Designing an antibody Fv against ribonuclease P protein from Spirochaeta thermophila

This site on the ribonuclease P protein component of Spirochaeta thermophila poses a mixed chemical problem. Acidic and basic side chains, which are costly to strip of water, lie among prolines, aliphatic residues and exposed loop backbone, so a binder must offer polar partners and nonpolar cover side by side. All structures and effects described here come from computational prediction, and real binding may differ.

Target sequence: MKRSLTKKERLARPKDIQRLFLEGRKVRVKGAGLTFIENGRDYCRILFVVPRSIKSKVERNRLKRVARECVRLQKDLLPPGYDLALILFPGDYLYEARMEQFRSLLKAAELVGEMDRIS

Starting Fv: VH: QVQLVQSGAEVKKPGSSVKVSCKASGYTPTNDVINWVRQAPGQGLEWMGEIDIEKDKTYYNEKFKAKATITADKSTSTAYMELSSLRSEDTAVYYCARVLGPGRPGLHYWGQGTTVTVSS VL: DIQMTQSPSSLSASVGDRVTITCRASQDIKKRLNWYQQKPGKAPKLLIYYAKYLQSGVPSRFSGSGSGTDFTFTISSLQPEDIATYFCQQSYKSPVTFGGGTKVEIK

Predicted starting complex, target first:
Amino acid sequence: MKRSLTKKERLARPKDIQRLFLEGRKVRVKGAGLTFIENGRDYCRILFVVPRSIKSKVERNRLKRVARECVRLQKDLLPPGYDLALILFPGDYLYEARMEQFRSLLKAAELVGEMDRIS
Amino acid sequence: QVQLVQSGAEVKKPGSSVKVSCKASGYTPTNDVINWVRQAPGQGLEWMGEIDIEKDKTYYNEKFKAKATITADKSTSTAYMELSSLRSEDTAVYYCARVLGPGRPGLHYWGQGTTVTVSS
Amino acid sequence: DIQMTQSPSSLSASVGDRVTITCRASQDIKKRLNWYQQKPGKAPKLLIYYAKYLQSGVPSRFSGSGSGTDFTFTISSLQPEDIATYFCQQSYKSPVTFGGGTKVEIK
Repeated sequence: MKRSLTKKERLARPKDIQRLFLEGRKVRVKGAGLTFIENGRDYCRILFVVPRSIKSKVERNRLKRVARECVRLQKDLLPPGYDLALILFPGDYLYEARMEQFRSLLKAAELVGEMDRIS
Repeated sequence: QVQLVQSGAEVKKPGSSVKVSCKASGYTPTNDVINWVRQAPGQGLEWMGEIDIEKDKTYYNEKFKAKATITADKSTSTAYMELSSLRSEDTAVYYCARVLGPGRPGLHYWGQGTTVTVSS
Repeated sequence: DIQMTQSPSSLSASVGDRVTITCRASQDIKKRLNWYQQKPGKAPKLLIYYAKYLQSGVPSRFSGSGSGTDFTFTISSLQPEDIATYFCQQSYKSPVTFGGGTKVEIK
């Protein structure tokens, strides 16, 4: 099982980011949000977003790092072929809670099914 | 490389029971869910249930819940399915199978099948 | 339970022909649809997962498409080794269910 996020798995082109936010579907759980759309590839591309309300550079970088790690460690839960943006909202959440927020977003997005047996 | 090796063919009388084993080798540590699928002669495929060996959780197709008991031995990476009160319509090939991973829902790894024949 | 209606139940075609098999789900299964090939006396072999993605080592003449309730499996140019029964399978909701199968033969 490969748990790295490679360069091709970064959602970076402005046109692709615009399409994601204009046409994508959105779901939210307490503490986090996910925007997603099919991309026509056999792999996912991921953007990590921090809310503008977070002004501290240190905190913004920490949230991006936490979000990246949540996806990296649970990458095999993602179905192929989606562009996604993950937003972690501020709060006093432990690492394990952030991991669960990502899984809950996948359930809310219907990107996982009952047969995937995620908690 | 994951391989699933099943126990050998069985010929049983009606009313008896049988226990089929499925041993996993070529370990994949993050996904130990074993599925059981049956195929009666000349028929299609029916999912019977699954067991998550790591979590010790079993899920059944309700159709088979009274017929089958699915268990596992984590120390040997072996899943079992016991069929009780055998009848002639239980004659089938029984497969164990695994997905490649949670985001890859197809059953990629299959055992060779165990033929169970129920006859008087 | 989600019923998977597969058609045709059998077909006969010539080497080089394009073969199309359809699978209809009784309710929305998103893209959680897999295709299998089964040769006599053998376990099924996964060809396509998540409606359209080709499993590693599977020839490119095999393809899949669809979402929701209507799905299509295609062999672009039938080969002699493709004689088999093909099954669709939904993996969206318990219990997992399979289509009735399509037996593909060479004329």

Numbering is sequential along each chain. Binder residues are labelled heavy or light, and the rest belong to the target.

In the starting model, light Lys30, Lys31 and Arg32 form salt bridges with Glu110, Glu38 and Asp116, respectively, and heavy Glu50 pairs with Arg117. Light CDR-L2 covers the area around Pro80, while heavy Trp47 and light Val96 meet Met115.

The first variant is heavy Gly103Ala, at a CDR-H3 glycine that shares a backbone hydrogen bond with Asp76. Predicted affinity is essentially unchanged. Alanine keeps the bond and adds some packing on Asp76, apparently to little effect. The starting design is retained.

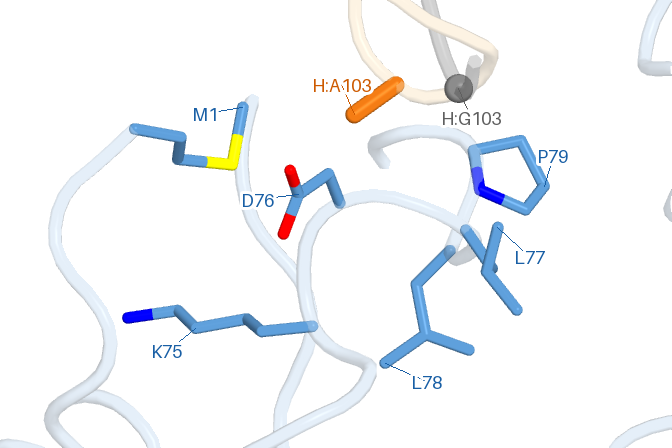
Heavy Gly103Ala near Asp76 and Leu77, with the old side chain gray, the new one orange and target residues blue. Throughout, dashed lines are the polar contacts of just the one model drawn; a bond that most other predictions lack is treated as absent in the text.

Light Arg32Met replaces the CDR-L1 arginine that pairs with Asp116, hydrogen-bonds to the Leu111 backbone and rests on Val112. The modelled interaction gets weaker. Methionine lies along Leu111, Val112 and Gly113 but makes neither polar contact. Small gains nearby, including a hydrogen bond from light Tyr92 to Glu110, seem unable to make up for them.

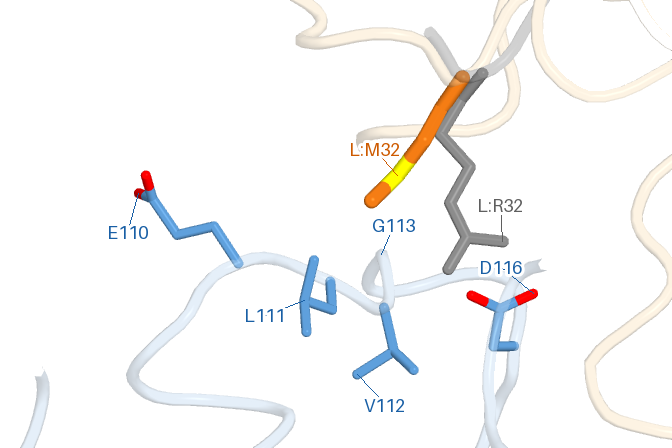
Light Arg32Met beside Leu111, Val112, Gly113 and Asp116.

In CDR-L3, light Ser94Phe enlarges a residue that only grazes Glu114, Met115 and Arg117. This variant is predicted to bind much more weakly. Phenylalanine presses against those residues and makes a backbone hydrogen bond to Glu114, but heavy Trp47 loses Met115. The ring probably disturbs the existing fit, so extra contact need not mean improvement.

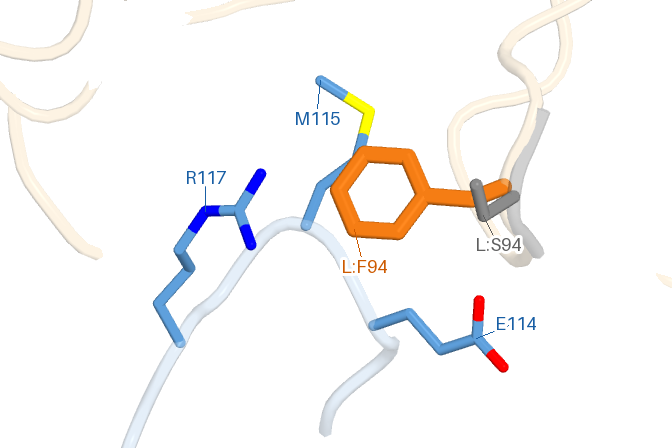
Light Ser94Phe next to Glu114, Met115 and Arg117.

Light Val96Tyr changes a valine that sits against Met115. It comes out far behind in the prediction. No reliable binding arrangement emerges, leaving no contacts to interpret, though tyrosine may simply be too large here.

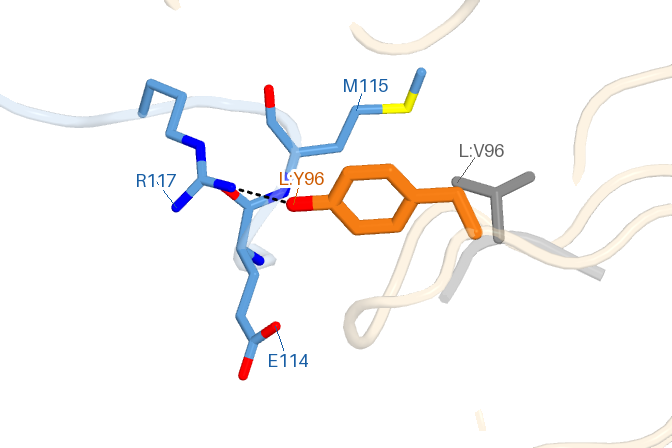
Light Val96Tyr with Glu114, Met115 and Arg117.

Light Tyr53Phe removes the hydroxyl from a CDR-L2 tyrosine that hydrogen-bonds to the Arg41 backbone and contacts Asp42 and Pro80. The modelled interaction gets stronger, making this the best design so far. Phenylalanine lies against Arg41, Asp42 and Pro80, and light Tyr49 now reaches Pro80 too, although light Arg32 slips off Val112. Better cover of the proline plausibly outweighs the lost hydrogen bond.

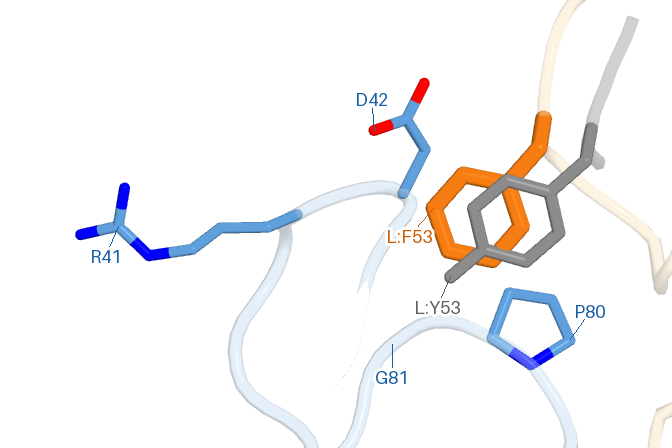
Light Tyr53Phe among Arg41, Asp42, Pro80 and Gly81.

Heavy Gly103Thr is then combined with light Tyr50Ser, Ser91Val and Tyr92Phe. Heavy Gly103 bonds to Asp76, and light Tyr50 covers Pro79, Pro80 and Tyr82, hydrogen-bonding to that tyrosine. Light Ser91 brushes Met115, while light Tyr92 rests on Gly113 and bonds to the Glu114 backbone. The set is expected to reduce affinity sharply. Light positions 91 and 92 keep their contacts, and heavy Thr103 still bonds to Asp76 while reaching Leu77. However, light Ser50 hardly reaches Pro80, and light Arg32 loses Leu111. The missing ring at light 50 is a likely cause, though it is not isolated.

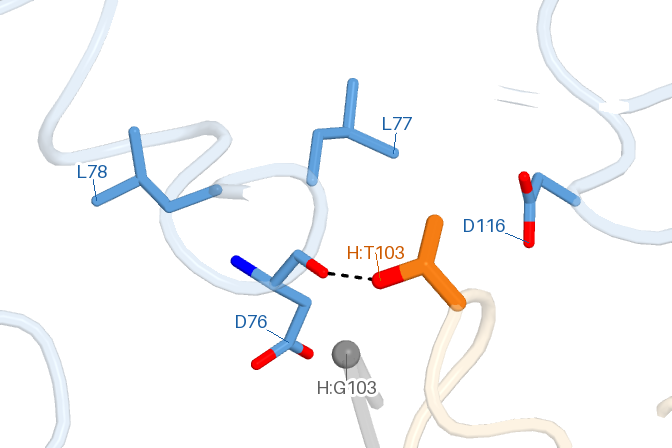
Heavy Gly103Thr near Asp76, Leu77, Leu78 and Asp116.

Light Lys31Arg exchanges the partner in the salt bridge with Glu38. The prediction puts it level with the best design so far, and it is not kept. Arginine preserves the bridge and adds packing on Glu38, suggesting that either cation serves.

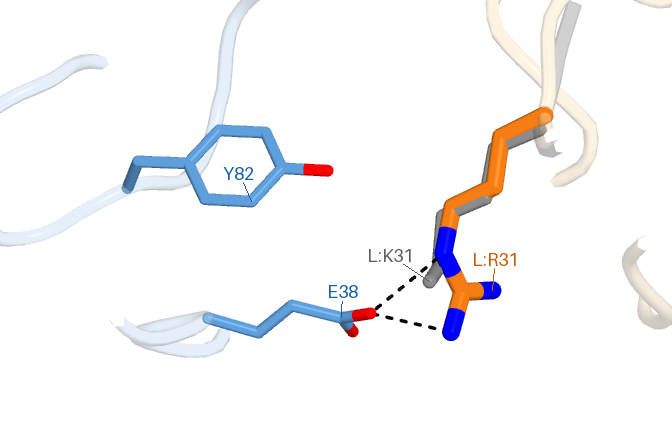
Light Lys31Arg with Glu38 and Tyr82.

Heavy Asp32Asn neutralizes a CDR-H1 residue with no consistent target contact. Modelled binding holds steady, and the mutation is dropped. Asparagine also stays clear of the target, which likely explains the indifference.

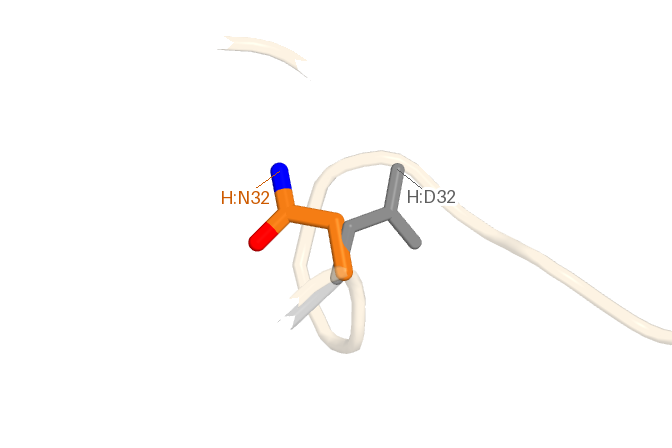
Heavy Asp32Asn, with no target residue close enough to draw.

Another variant joins heavy Tyr27Leu with light Arg32Asp, Phe53Trp and Ser94Arg. Heavy Tyr27 skims Met1, light Arg32 holds Leu111 and Asp116, light Phe53 covers Arg41, Asp42 and Pro80, and light Ser94 grazes Glu114 and Met115. Predicted binding is far weaker, and no dependable complex forms. An aspartate facing Asp116 could be repulsive, and the larger side chains could crowd the site, but these effects cannot be separated.

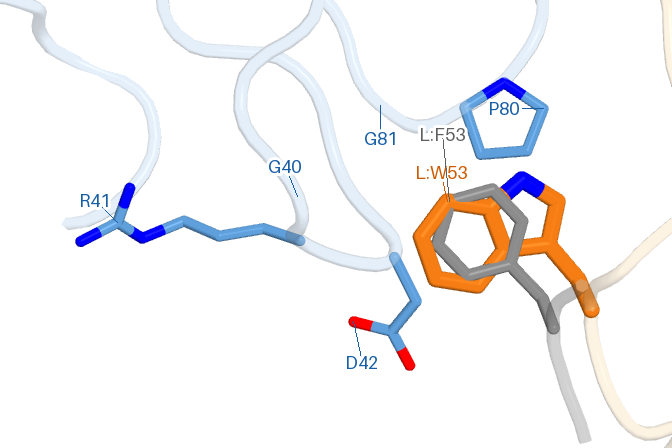
Light Phe53Trp near Arg41, Asp42 and Pro80.

Light Arg32Tyr alone puts a ring in place of the arginine that engages Leu111 and Asp116. A large drop in affinity is expected. Tyrosine hydrogen-bonds to the backbone of Leu111, Val112 and Gly113, yet the salt bridge is gone and light Tyr49 leaves Pro80. As with methionine, contact with the loop appears to be a poor substitute for charge.

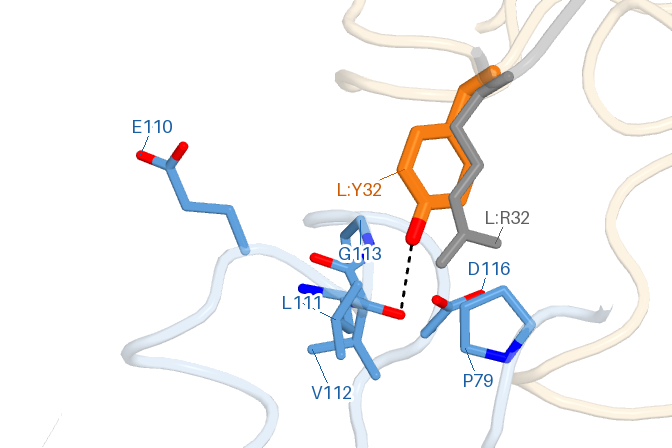
Light Arg32Tyr beside Leu111, Val112, Gly113 and Asp116.

Light Arg32Thr, Tyr49His, Tyr50Glu and Phe53His together alter the partner of Asp116 and the aromatic residues around Pro80. The modelled interaction gets much weaker, with no trustworthy placement of the binder. Losing the salt bridge while making the cover over Pro80 more polar is a plausible explanation, but no single mutation can be blamed.

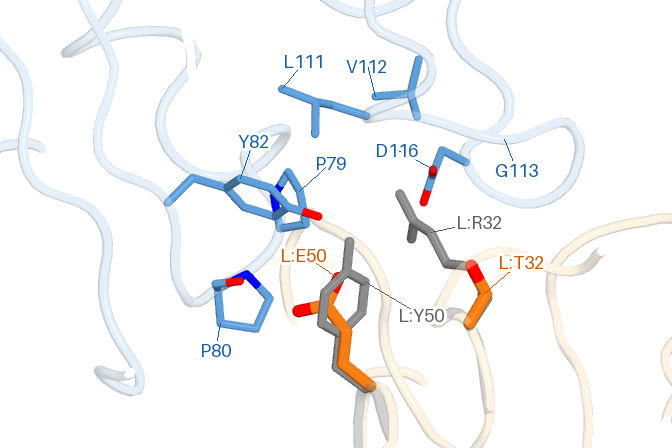
Light Arg32Thr and Tyr50Glu, overlaid on the earlier design's pose, with Pro79, Pro80, Tyr82, Leu111 and Asp116.

Light Tyr92Trp enlarges the ring that rests on Gly113, at a residue whose backbone bonds to that of Glu114. The variant is predicted to bind more tightly and becomes the best design so far, carrying light Phe53 with it. Tryptophan keeps those contacts and extends over Glu110 and Val112. Glycine leaves the loop backbone exposed, which probably suits a broad, flat indole.

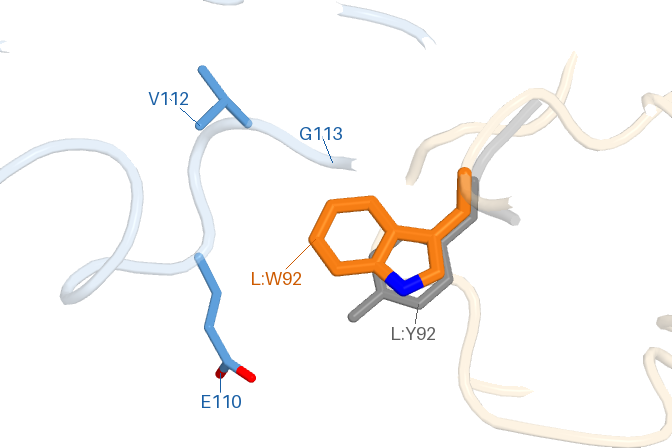
Light Tyr92Trp against Glu110, Val112 and Gly113.

Heavy Tyr59Ser comes with light Tyr50Asp, Phe53Gly and Ser91Asn. The old rings contact Arg117 and the Pro80 patch, and the serine lies at the edge of Met115. This combination falls far behind in the prediction. Light Asn91 packs against Met115, but the other new residues make no lasting contact. The binder shifts, heavy CDR-H3 lets go of Asp76, and light Lys31 no longer packs on Glu38. Removing so much aromatic surface likely leaves too little to hold it in place.

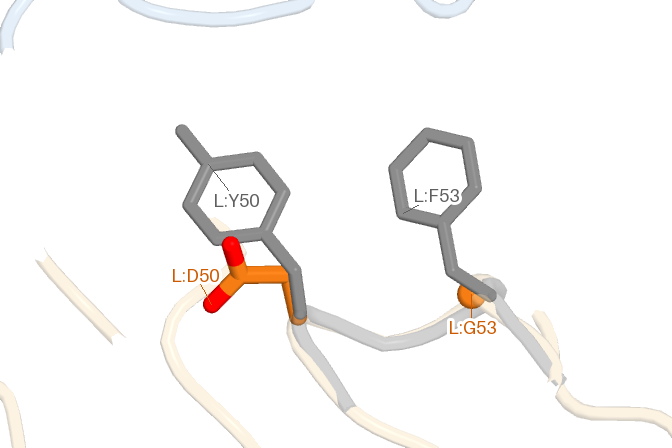
Light Phe53Gly and Tyr50Asp, with old and new binders superimposed and no target residue close enough to draw.

Heavy Tyr59Trp and Pro102Ser are paired with light Lys31Tyr and Ser91Asn, changing residues that touch Arg117, Asp76, Glu38 and, faintly, Met115. Expected affinity stays about the same, so none is carried forward. Heavy Trp59 still covers Arg117, heavy Ser102 meets Leu77, light Tyr31 trades the Glu38 salt bridge for a hydrogen bond, and light Asn91 remains marginal. These positions may be tolerant, or gains and losses may cancel.

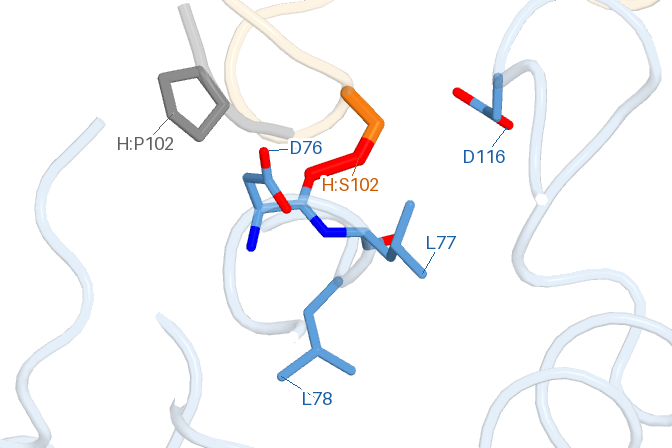
Heavy Pro102Ser near Asp76, Leu77 and Asp116, with old and new binders superimposed.

Heavy Pro29Leu and Val99Tyr accompany light Lys52Asn and Phe53His. Neither heavy residue contacts the target consistently, while light Lys52 pairs with Glu38 and light Phe53 covers Arg41, Asp42 and Pro80. The variant comes out ahead in the prediction, and all its mutations are kept. Heavy Tyr99 now hydrogen-bonds to Asp116, heavy Leu29 and light Asn52 stay off the target, light His53 retains only Pro80, and heavy Pro102 leaves Asp76. The added bond to Asp116 may outweigh the losses, but it is never tested alone.

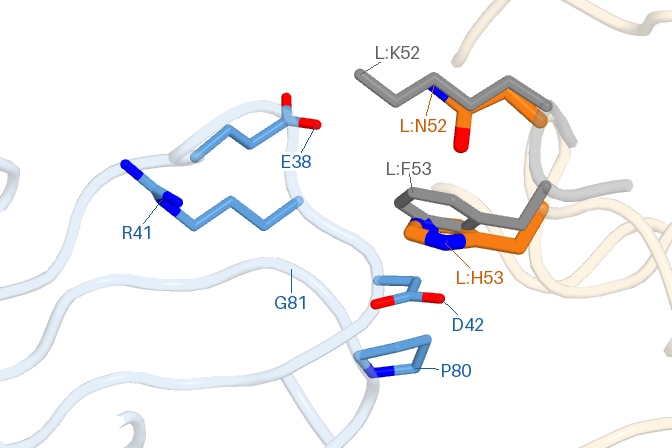
Light Phe53His and Lys52Asn near Glu38, Arg41, Asp42 and Pro80.

That variant is the best overall, with a confidently modelled interface and predicted binding far stronger than at the start. It carries heavy Pro29Leu and Val99Tyr and light Lys52Asn, Tyr53His and Tyr92Trp.

Final Fv: VH: QVQLVQSGAEVKKPGSSVKVSCKASGYTLTNDVINWVRQAPGQGLEWMGEIDIEKDKTYYNEKFKAKATITADKSTSTAYMELSSLRSEDTAVYYCARYLGPGRPGLHYWGQGTTVTVSS VL: DIQMTQSPSSLSASVGDRVTITCRASQDIKKRLNWYQQKPGKAPKLLIYYANHLQSGVPSRFSGSGSGTDFTFTISSLQPEDIATYFCQQSWKSPVTFGGGTKVEIK

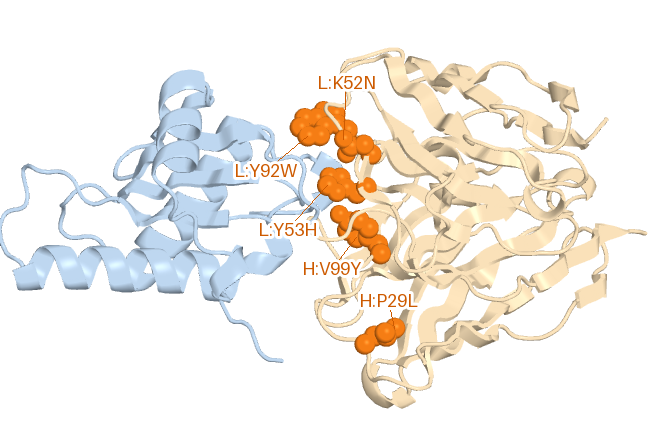
The final complex, with the target pale blue, the binder pale orange and side chains that differ from the start as orange spheres.

For this target, the predictions favor arginine at light 32, bridging Asp116 and the Leu111 backbone, and tryptophan at light 92 over the loop around Gly113. Heavy Tyr99 as a further donor to Asp116 is promising but less certain. The Pro80 patch appears to want rings: tyrosine at light 50, and phenylalanine or, in the final combination, histidine at light 53. Around Met115, compact light Ser94 and Val96 are preferred, beside heavy Trp47.

The best model also keeps light Lys30 on Glu110, a cation at light 31 on Glu38, heavy Glu50 and a ring at heavy 59 on Arg117, and the heavy 103 backbone on Asp76. Several of these are never varied alone, so their individual worth is unknown. The predictions argue against removing the positive charge at light 32, putting bulky rings at light 94 or 96, and combinations that leave small or acidic side chains over Pro80.